The target is ribonuclease VapC from Chloroflexota.

Target sequence: MKICLLRGKTQKLKRRPELNHYVLDSYAVLALLGNEPGASRVEKLMLQAQSGKIKLWMSLINLGEVAYIIERRWGVEKLRAMLAYLEATALLLAEVNKDQVLAAAHIKATYTVGYADAFAIALAKQHTAVLVTGDPEYRQLEHQIDIEWLAE

Starting minibinder: MNMELFKVLMEEILQSDLSPEEKLRKAAPLAFFVFFNADDNGGDSEEEAEEIYRIVREFKEKLRQ

In silico complex, binder last:
Amino acid sequence: MKICLLRGKTQKLKRRPELNHYVLDSYAVLALLGNEPGASRVEKLMLQAQSGKIKLWMSLINLGEVAYIIERRWGVEKLRAMLAYLEATALLLAEVNKDQVLAAAHIKATYTVGYADAFAIALAKQHTAVLVTGDPEYRQLEHQIDIEWLAE
Amino acid sequence: MNMELFKVLMEEILQSDLSPEEKLRKAAPLAFFVFFNADDNGGDSEEEAEEIYRIVREFKEKLRQ
């Protein structure tokens, strides 16, 4: 009762006091890993997460997209190394449950975005987080979620 | 690639309560991944590789202490 009541009444407050939440989509993580434009900003977010100043999230669906892109381009050994590298960071890999699947499905039905992009959006909504990306498809959602655009 | 995140991750492993063997096991794939990225980037890769070697050498030195 006490904890549940406090969570119910402080839903709005749990995100105010100390921590901003950010979500990285596949574009952002690939920019970091490939040293593309925007990589330095993503690295700074990783460093902030490492020091506990922010919460930095990625959906497992977006991780799967990064994984197949890395394996297809550079092979399984680079994929294994990449996964170990990300595991050492403070990046939080969000599990996928039925509520997340249905939230992503609703977004996909409403907007012209990729299926994996819909999971990044749903995760950003869940955490009241800033979505970090350079993919222009997300422009449709600028009034629905907070977006930080990576440099080109 | 900026090497600052790699340096932080290596230092965290070094300062952990892990055994020297476990520290090497965790550090090796990080260094391997960073070397792969340095090779793929072209032009500046030799300078990045030298920075990576310095970080790895320093890690190994401190691990023996």

All structures and binding effects described here were computed rather than measured, so however plausible, they remain predictions.

## Round 1: positions 4 and 12

Replacing the binder's glutamate 4 with lysine and glutamate 12 with glycine decreased predicted affinity. Lys4 rested against target Leu47, as Glu4 had. Gly12, however, lost the hydrogen bond and packing that Glu12 had made with target Gln50, and binder Leu5 slipped off target Tyr85. Glycine also tends to destabilize helices, making it the likelier cause, though this round could not separate the replacements.

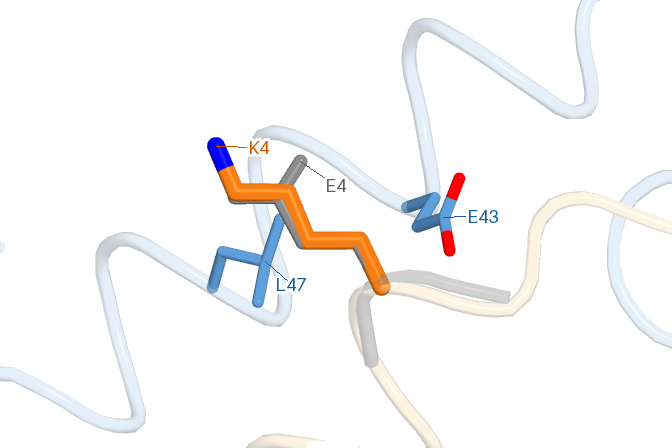
Glutamate 4 to lysine near target Glu43 and Leu47, with the old side chain gray, the new one orange and target residues blue. The close-ups each come from a single predicted structure, whose polar contacts are dashed; the description keeps to bonds found in a majority of the models.

## Round 2: position 9

Leucine 9 to tryptophan was computed to be strongly unfavorable. From the binder's first helix, Leu9 had nestled among target Gln50, Tyr85, Ala88 and Thr89. The variant could not be placed confidently on the target, perhaps because the indole ring was too large for that space.

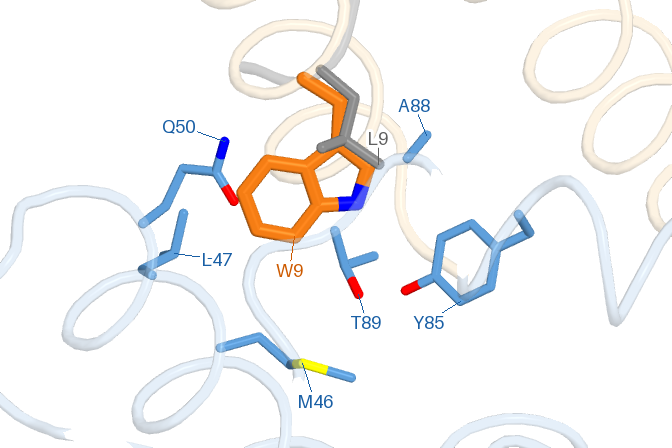
Leucine 9 to tryptophan, with target Met46, Leu47, Gln50, Tyr85, Ala88 and Thr89.

## Round 3: positions 29 and 33

With proline 29 changed to glutamate and phenylalanine 33 to lysine, predicted affinity fell sharply. In the parent's second helix, Pro29 touched target Ala84, while Phe33 lay against target Leu33, Lys78, Ala81, Met82 and Tyr85. No reliable binding mode emerged. Burying charges on this largely nonpolar surface would probably be costly, but either replacement could have been responsible.

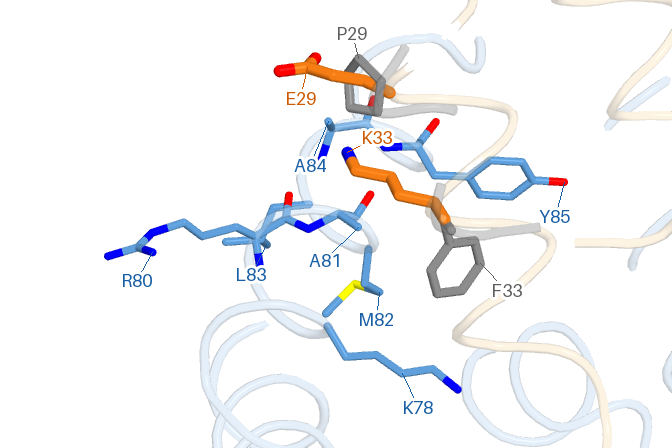
Proline 29 to glutamate and phenylalanine 33 to lysine, overlaid on the parent's pose near target Lys78, Ala81, Met82, Ala84 and Tyr85.

## Round 4: positions 12 and 33

Glutamate 12 to methionine, paired with phenylalanine 33 to glutamine, also brought a large decrease in predicted affinity. The variant's placement was uncertain. Methionine is a poor substitute for a carboxylate in hydrogen bonding to target Gln50, and glutamine put a polar amide where a hydrophobic ring had been. Both may have contributed.

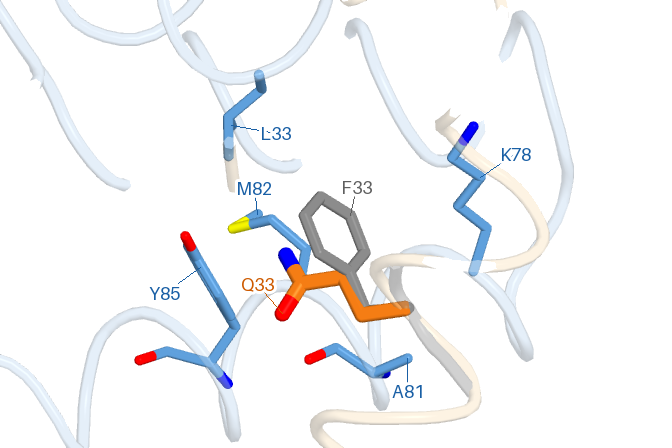
Phenylalanine 33 to glutamine, overlaid on the parent's pose with target Leu33, Lys78, Ala81, Met82 and Tyr85.

## Round 5: positions 5 and 6

The combination of leucine 5 to arginine and phenylalanine 6 to methionine was computed to be highly unfavorable. Leu5 had packed against target Glu43, Met46, Leu47 and Tyr85, with a backbone hydrogen bond to Glu43, whereas Phe6 only grazed Tyr85. The variant gave no dependable complex. Putting a charge at the well-packed position 5 seems the likelier problem, although it was not tested alone.

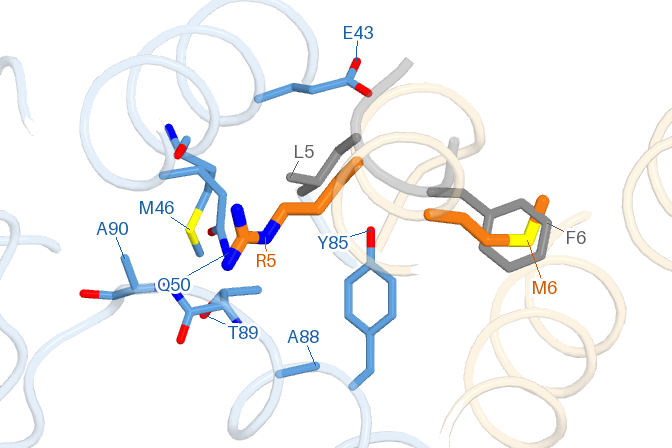
Leucine 5 to arginine and phenylalanine 6 to methionine, overlaid on the parent's pose near target Glu43, Met46 and Tyr85.

## Round 6: position 9

Predicted affinity dropped steeply when leucine 9 became phenylalanine. As with tryptophan, no convincing bound arrangement replaced leucine's fit beside target Tyr85, Ala88 and Thr89. Hydrophobicity alone was apparently insufficient, and a flat, rigid ring may have been the wrong shape.

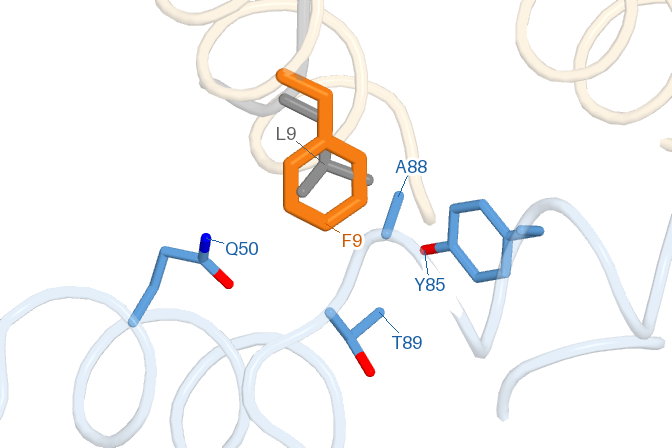
Leucine 9 to phenylalanine, with target Gln50, Tyr85, Ala88 and Thr89.

## Round 7: positions 9 and 33

Changing leucine 9 to alanine and phenylalanine 33 to tyrosine greatly decreased predicted affinity. The binding mode was again unresolved. Alanine may have left a cavity beside target Tyr85, while tyrosine added a hydroxyl near the nonpolar Ala81 and Met82 of the target. Their effects could not be told apart.

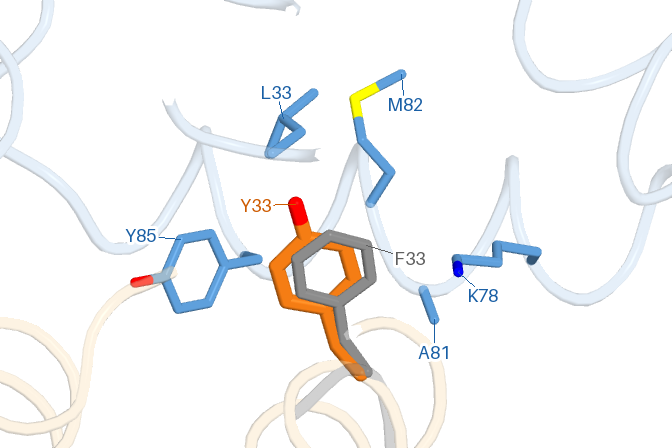
Phenylalanine 33 to tyrosine, overlaid on the parent's pose with target Leu33, Lys78, Ala81, Met82 and Tyr85.

## Round 8: position 2

Asparagine 2 to leucine increased predicted affinity. In the binder's N-terminal loop, Asn2 had leaned on target Glu43. Leu2 instead packed against target Leu32 and Tyr85 and formed a backbone hydrogen bond to Tyr85, probably extending the hydrophobic interface.

Binder Glu4 and Phe6 gained backbone hydrogen bonds to target Glu43 and Tyr85, respectively, and binder Asp40 reached target Trp74. These gains apparently outweighed the loss of binder Leu5's packing on Glu43 and binder Asn37's hydrogen bond to target Lys78. This variant became the parent.

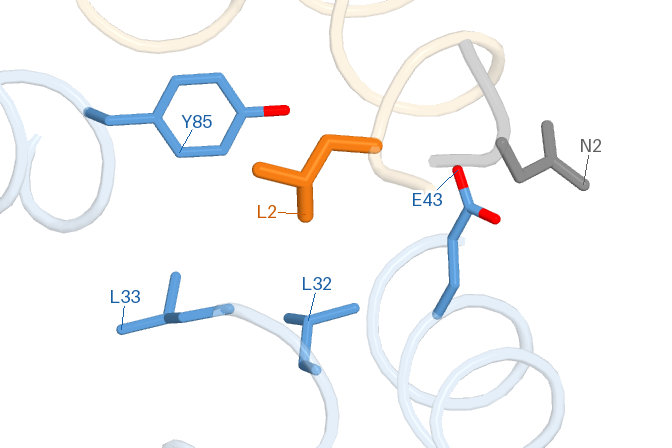
Asparagine 2 to leucine, with the old binder overlaid on the new pose beside target Leu32, Leu33, Glu43 and Tyr85.

## Round 9: position 2

Taking the new leucine 2 to tyrosine was computed to be unfavorable. Tyr2 gave up the contacts with target Leu32 and Tyr85 and made a backbone hydrogen bond to target Glu43 instead. Binder Leu5 regained its packing on Glu43, but Phe6 lost its bond to Tyr85. Leucine seemed to suit this patch better than either polar asparagine or bulky tyrosine.

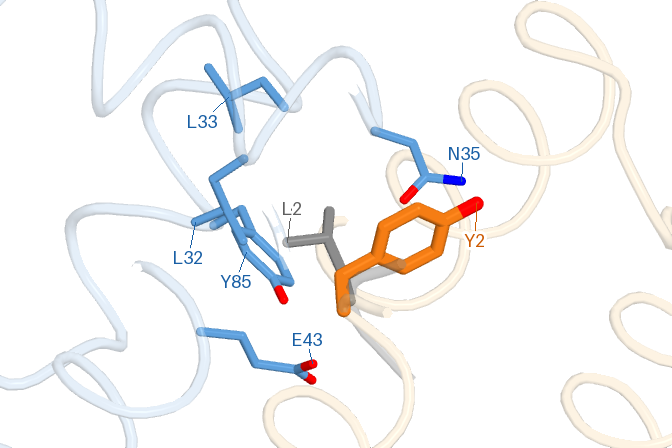
Leucine 2 to tyrosine, with target Leu32, Leu33, Asn35, Glu43 and Tyr85.

## Round 10: position 4

Glutamate 4 to lysine, now on its own, left predicted affinity essentially unchanged. Both residues packed on target Leu47 and bonded to target Glu43 through the backbone, and neither interaction requires a particular charge. This pointed toward Gly12 as the liability in round 1, although the parent had since changed. Glu4 was retained.

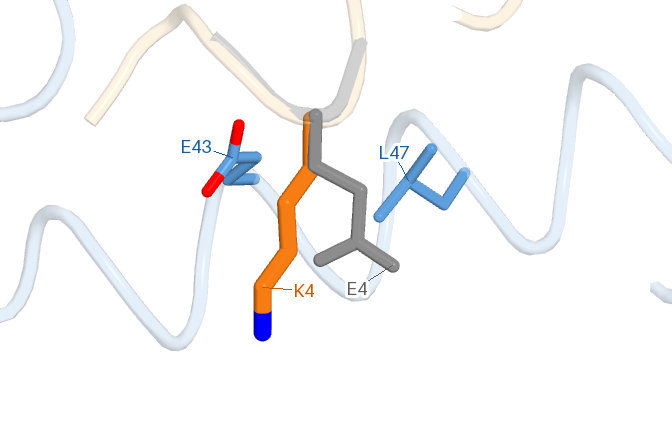
Glutamate 4 to lysine, with target Glu43 and Leu47.

## Round 11: position 6

Predicted affinity decreased with phenylalanine 6 to asparagine. Where Phe6 had offered a backbone hydrogen bond, Asn6 both packed on target Tyr85 and hydrogen-bonded to it. However, binder Leu2 lost its hold on Tyr85, and binder Asp40 lost its salt bridge to target Lys78. The local gain seems to have come at the expense of the wider fit.

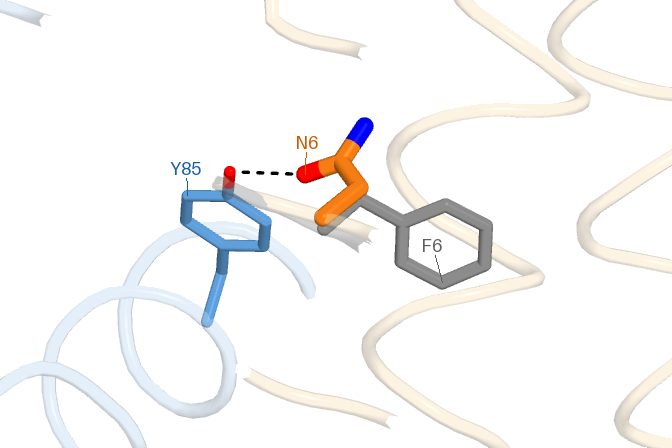
Phenylalanine 6 to asparagine, with target Tyr85.

## Round 12: positions 30 and 40

Leucine 30 to isoleucine together with aspartate 40 to histidine was computed to be favorable. Ile30 preserved leucine's packing on target Tyr85 and Ala88. In the loop after the second helix, His40 stayed against target Trp74 but gave up the salt bridge to Lys78, and binder Phe36 now also met Trp74.

Better packing around that tryptophan may have helped, but neither replacement could be credited individually. Binder Leu2 and Phe6 also lost their backbone bonds to Tyr85, and Leu9 left target Gln50. Both replacements were carried into the new parent.

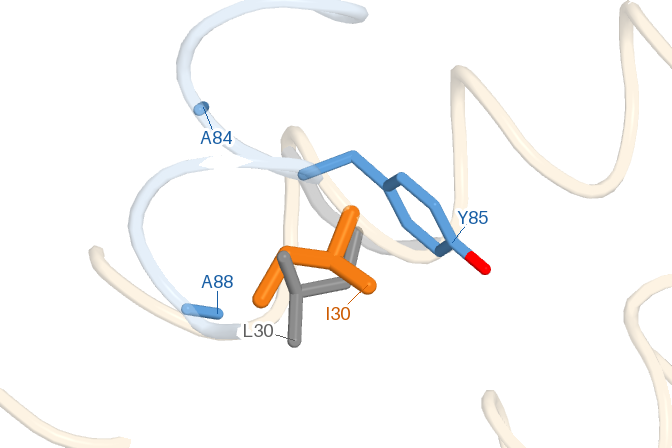
Leucine 30 to isoleucine, with target Ala84, Tyr85 and Ala88.

## Round 13: position 9

Leucine 9 to methionine caused a large loss of predicted affinity. Met9 touched the same target residues, Tyr85, Ala88 and Thr89, while binder Leu5 lost contact with Tyr85. These contacts hardly explain the size of the effect. Alongside the aromatic replacements, the result suggested a need for leucine's compact, branched shape.

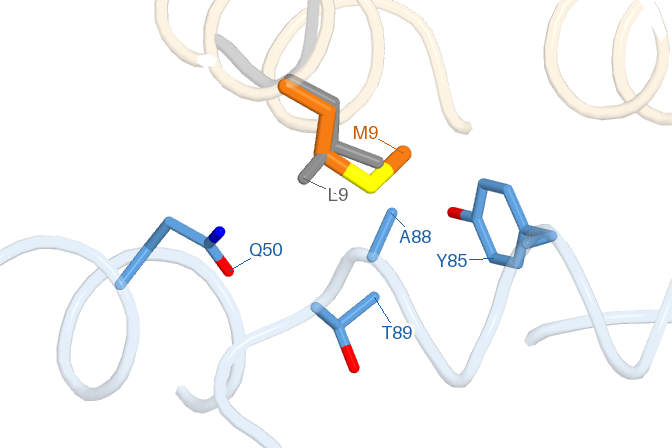
Leucine 9 to methionine, with target Gln50, Tyr85, Ala88 and Thr89.

## Round 14: position 36

Phenylalanine 36 to glutamine was computed to be about neutral. Gln36, in the second helix, kept the packing on target Lys78 but not that on Trp74. Binder His40 gained a hydrogen bond to Lys78, possibly compensating, while binder Met1 stopped packing on target Asn35. The parent was kept.

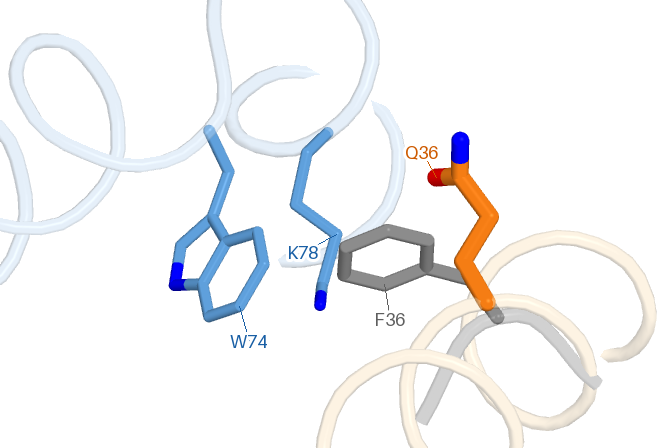
Phenylalanine 36 to glutamine, with target Trp74 and Lys78.

## Round 15: position 36

Predicted affinity also held roughly steady when phenylalanine 36 became proline. Pro36 made no lasting contact with the target, and binder Met1 and Leu2 lost some packing. In exchange, binder Pro29 reached target Ala81, and binder Phe32 engaged target Glu77 and Lys78. The ring at position 36 thus appeared dispensable, even against a residue that usually disrupts helices. Phe36 stayed in the parent.

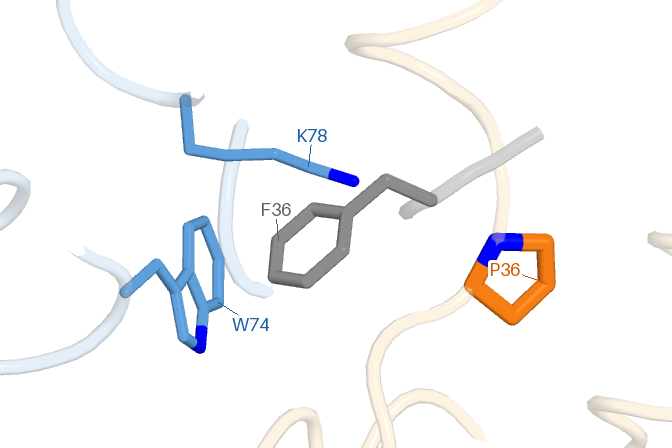
Phenylalanine 36 to proline, with target Trp74 and Lys78.

## Round 16: position 33

Replacing phenylalanine 33 with valine raised predicted affinity. Val33 no longer reached target Leu33 but still packed on Ala81, Met82 and Tyr85. Binder Pro29 gained contact with Ala81, Phe36 reached Met82, and Asn37 hydrogen-bonded to the backbone of target Leu32, while binder Met1 lost packing.

A smaller nonpolar side chain may have let the second helix settle closer. That would be consistent with the poor results for the larger, more polar lysine, glutamine and tyrosine, though each of those came with another replacement. Val33 was kept.

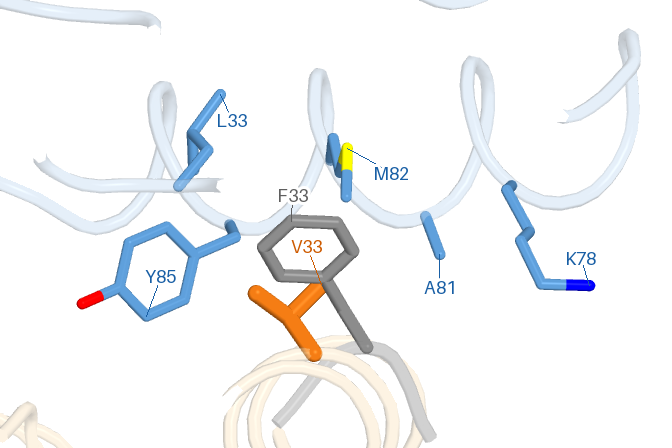
Phenylalanine 33 to valine, with target Leu33, Lys78, Ala81, Met82 and Tyr85.

## What the target wants from a binder

The best design combined asparagine 2 to leucine, leucine 30 to isoleucine, phenylalanine 33 to valine and aspartate 40 to histidine. Its interface was confidently modelled, and its predicted affinity was far above that of the starting design.

Final sequence: MLMELFKVLMEEILQSDLSPEEKLRKAAPIAFVVFFNADHNGGDSEEEAEEIYRIVREFKEKLRQ

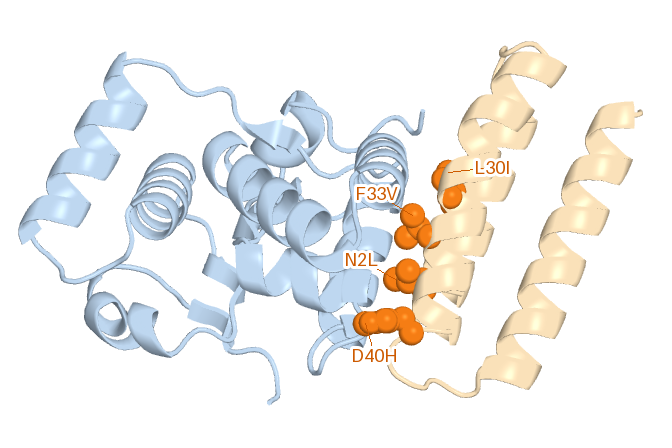
The final complex, with the target pale blue, the binder pale orange and side chains that differ from the start as orange spheres.

The predictions favor branched aliphatic side chains on and around the target helix that bears Ala81, Met82, Tyr85 and Ala88. On the binder, that means leucine at position 9 above all, valine at 33, and isoleucine or leucine at 30. They also favor Leu2 against target Leu32 and, less conclusively, Leu5 against target Met46 and Leu47.

At the edges, the preferred design has Glu12 hydrogen-bonding to target Gln50, Asn37 bonding to the target backbone and His40 resting on target Trp74. Positions 4 and 36 appear tolerant.

The predictions argue against aromatic residues or methionine at position 9, tyrosine at 2 and asparagine at 6. On the weaker evidence of paired replacements, they also discourage charges at 5 and 29, polar side chains at 33 and glycine at 12.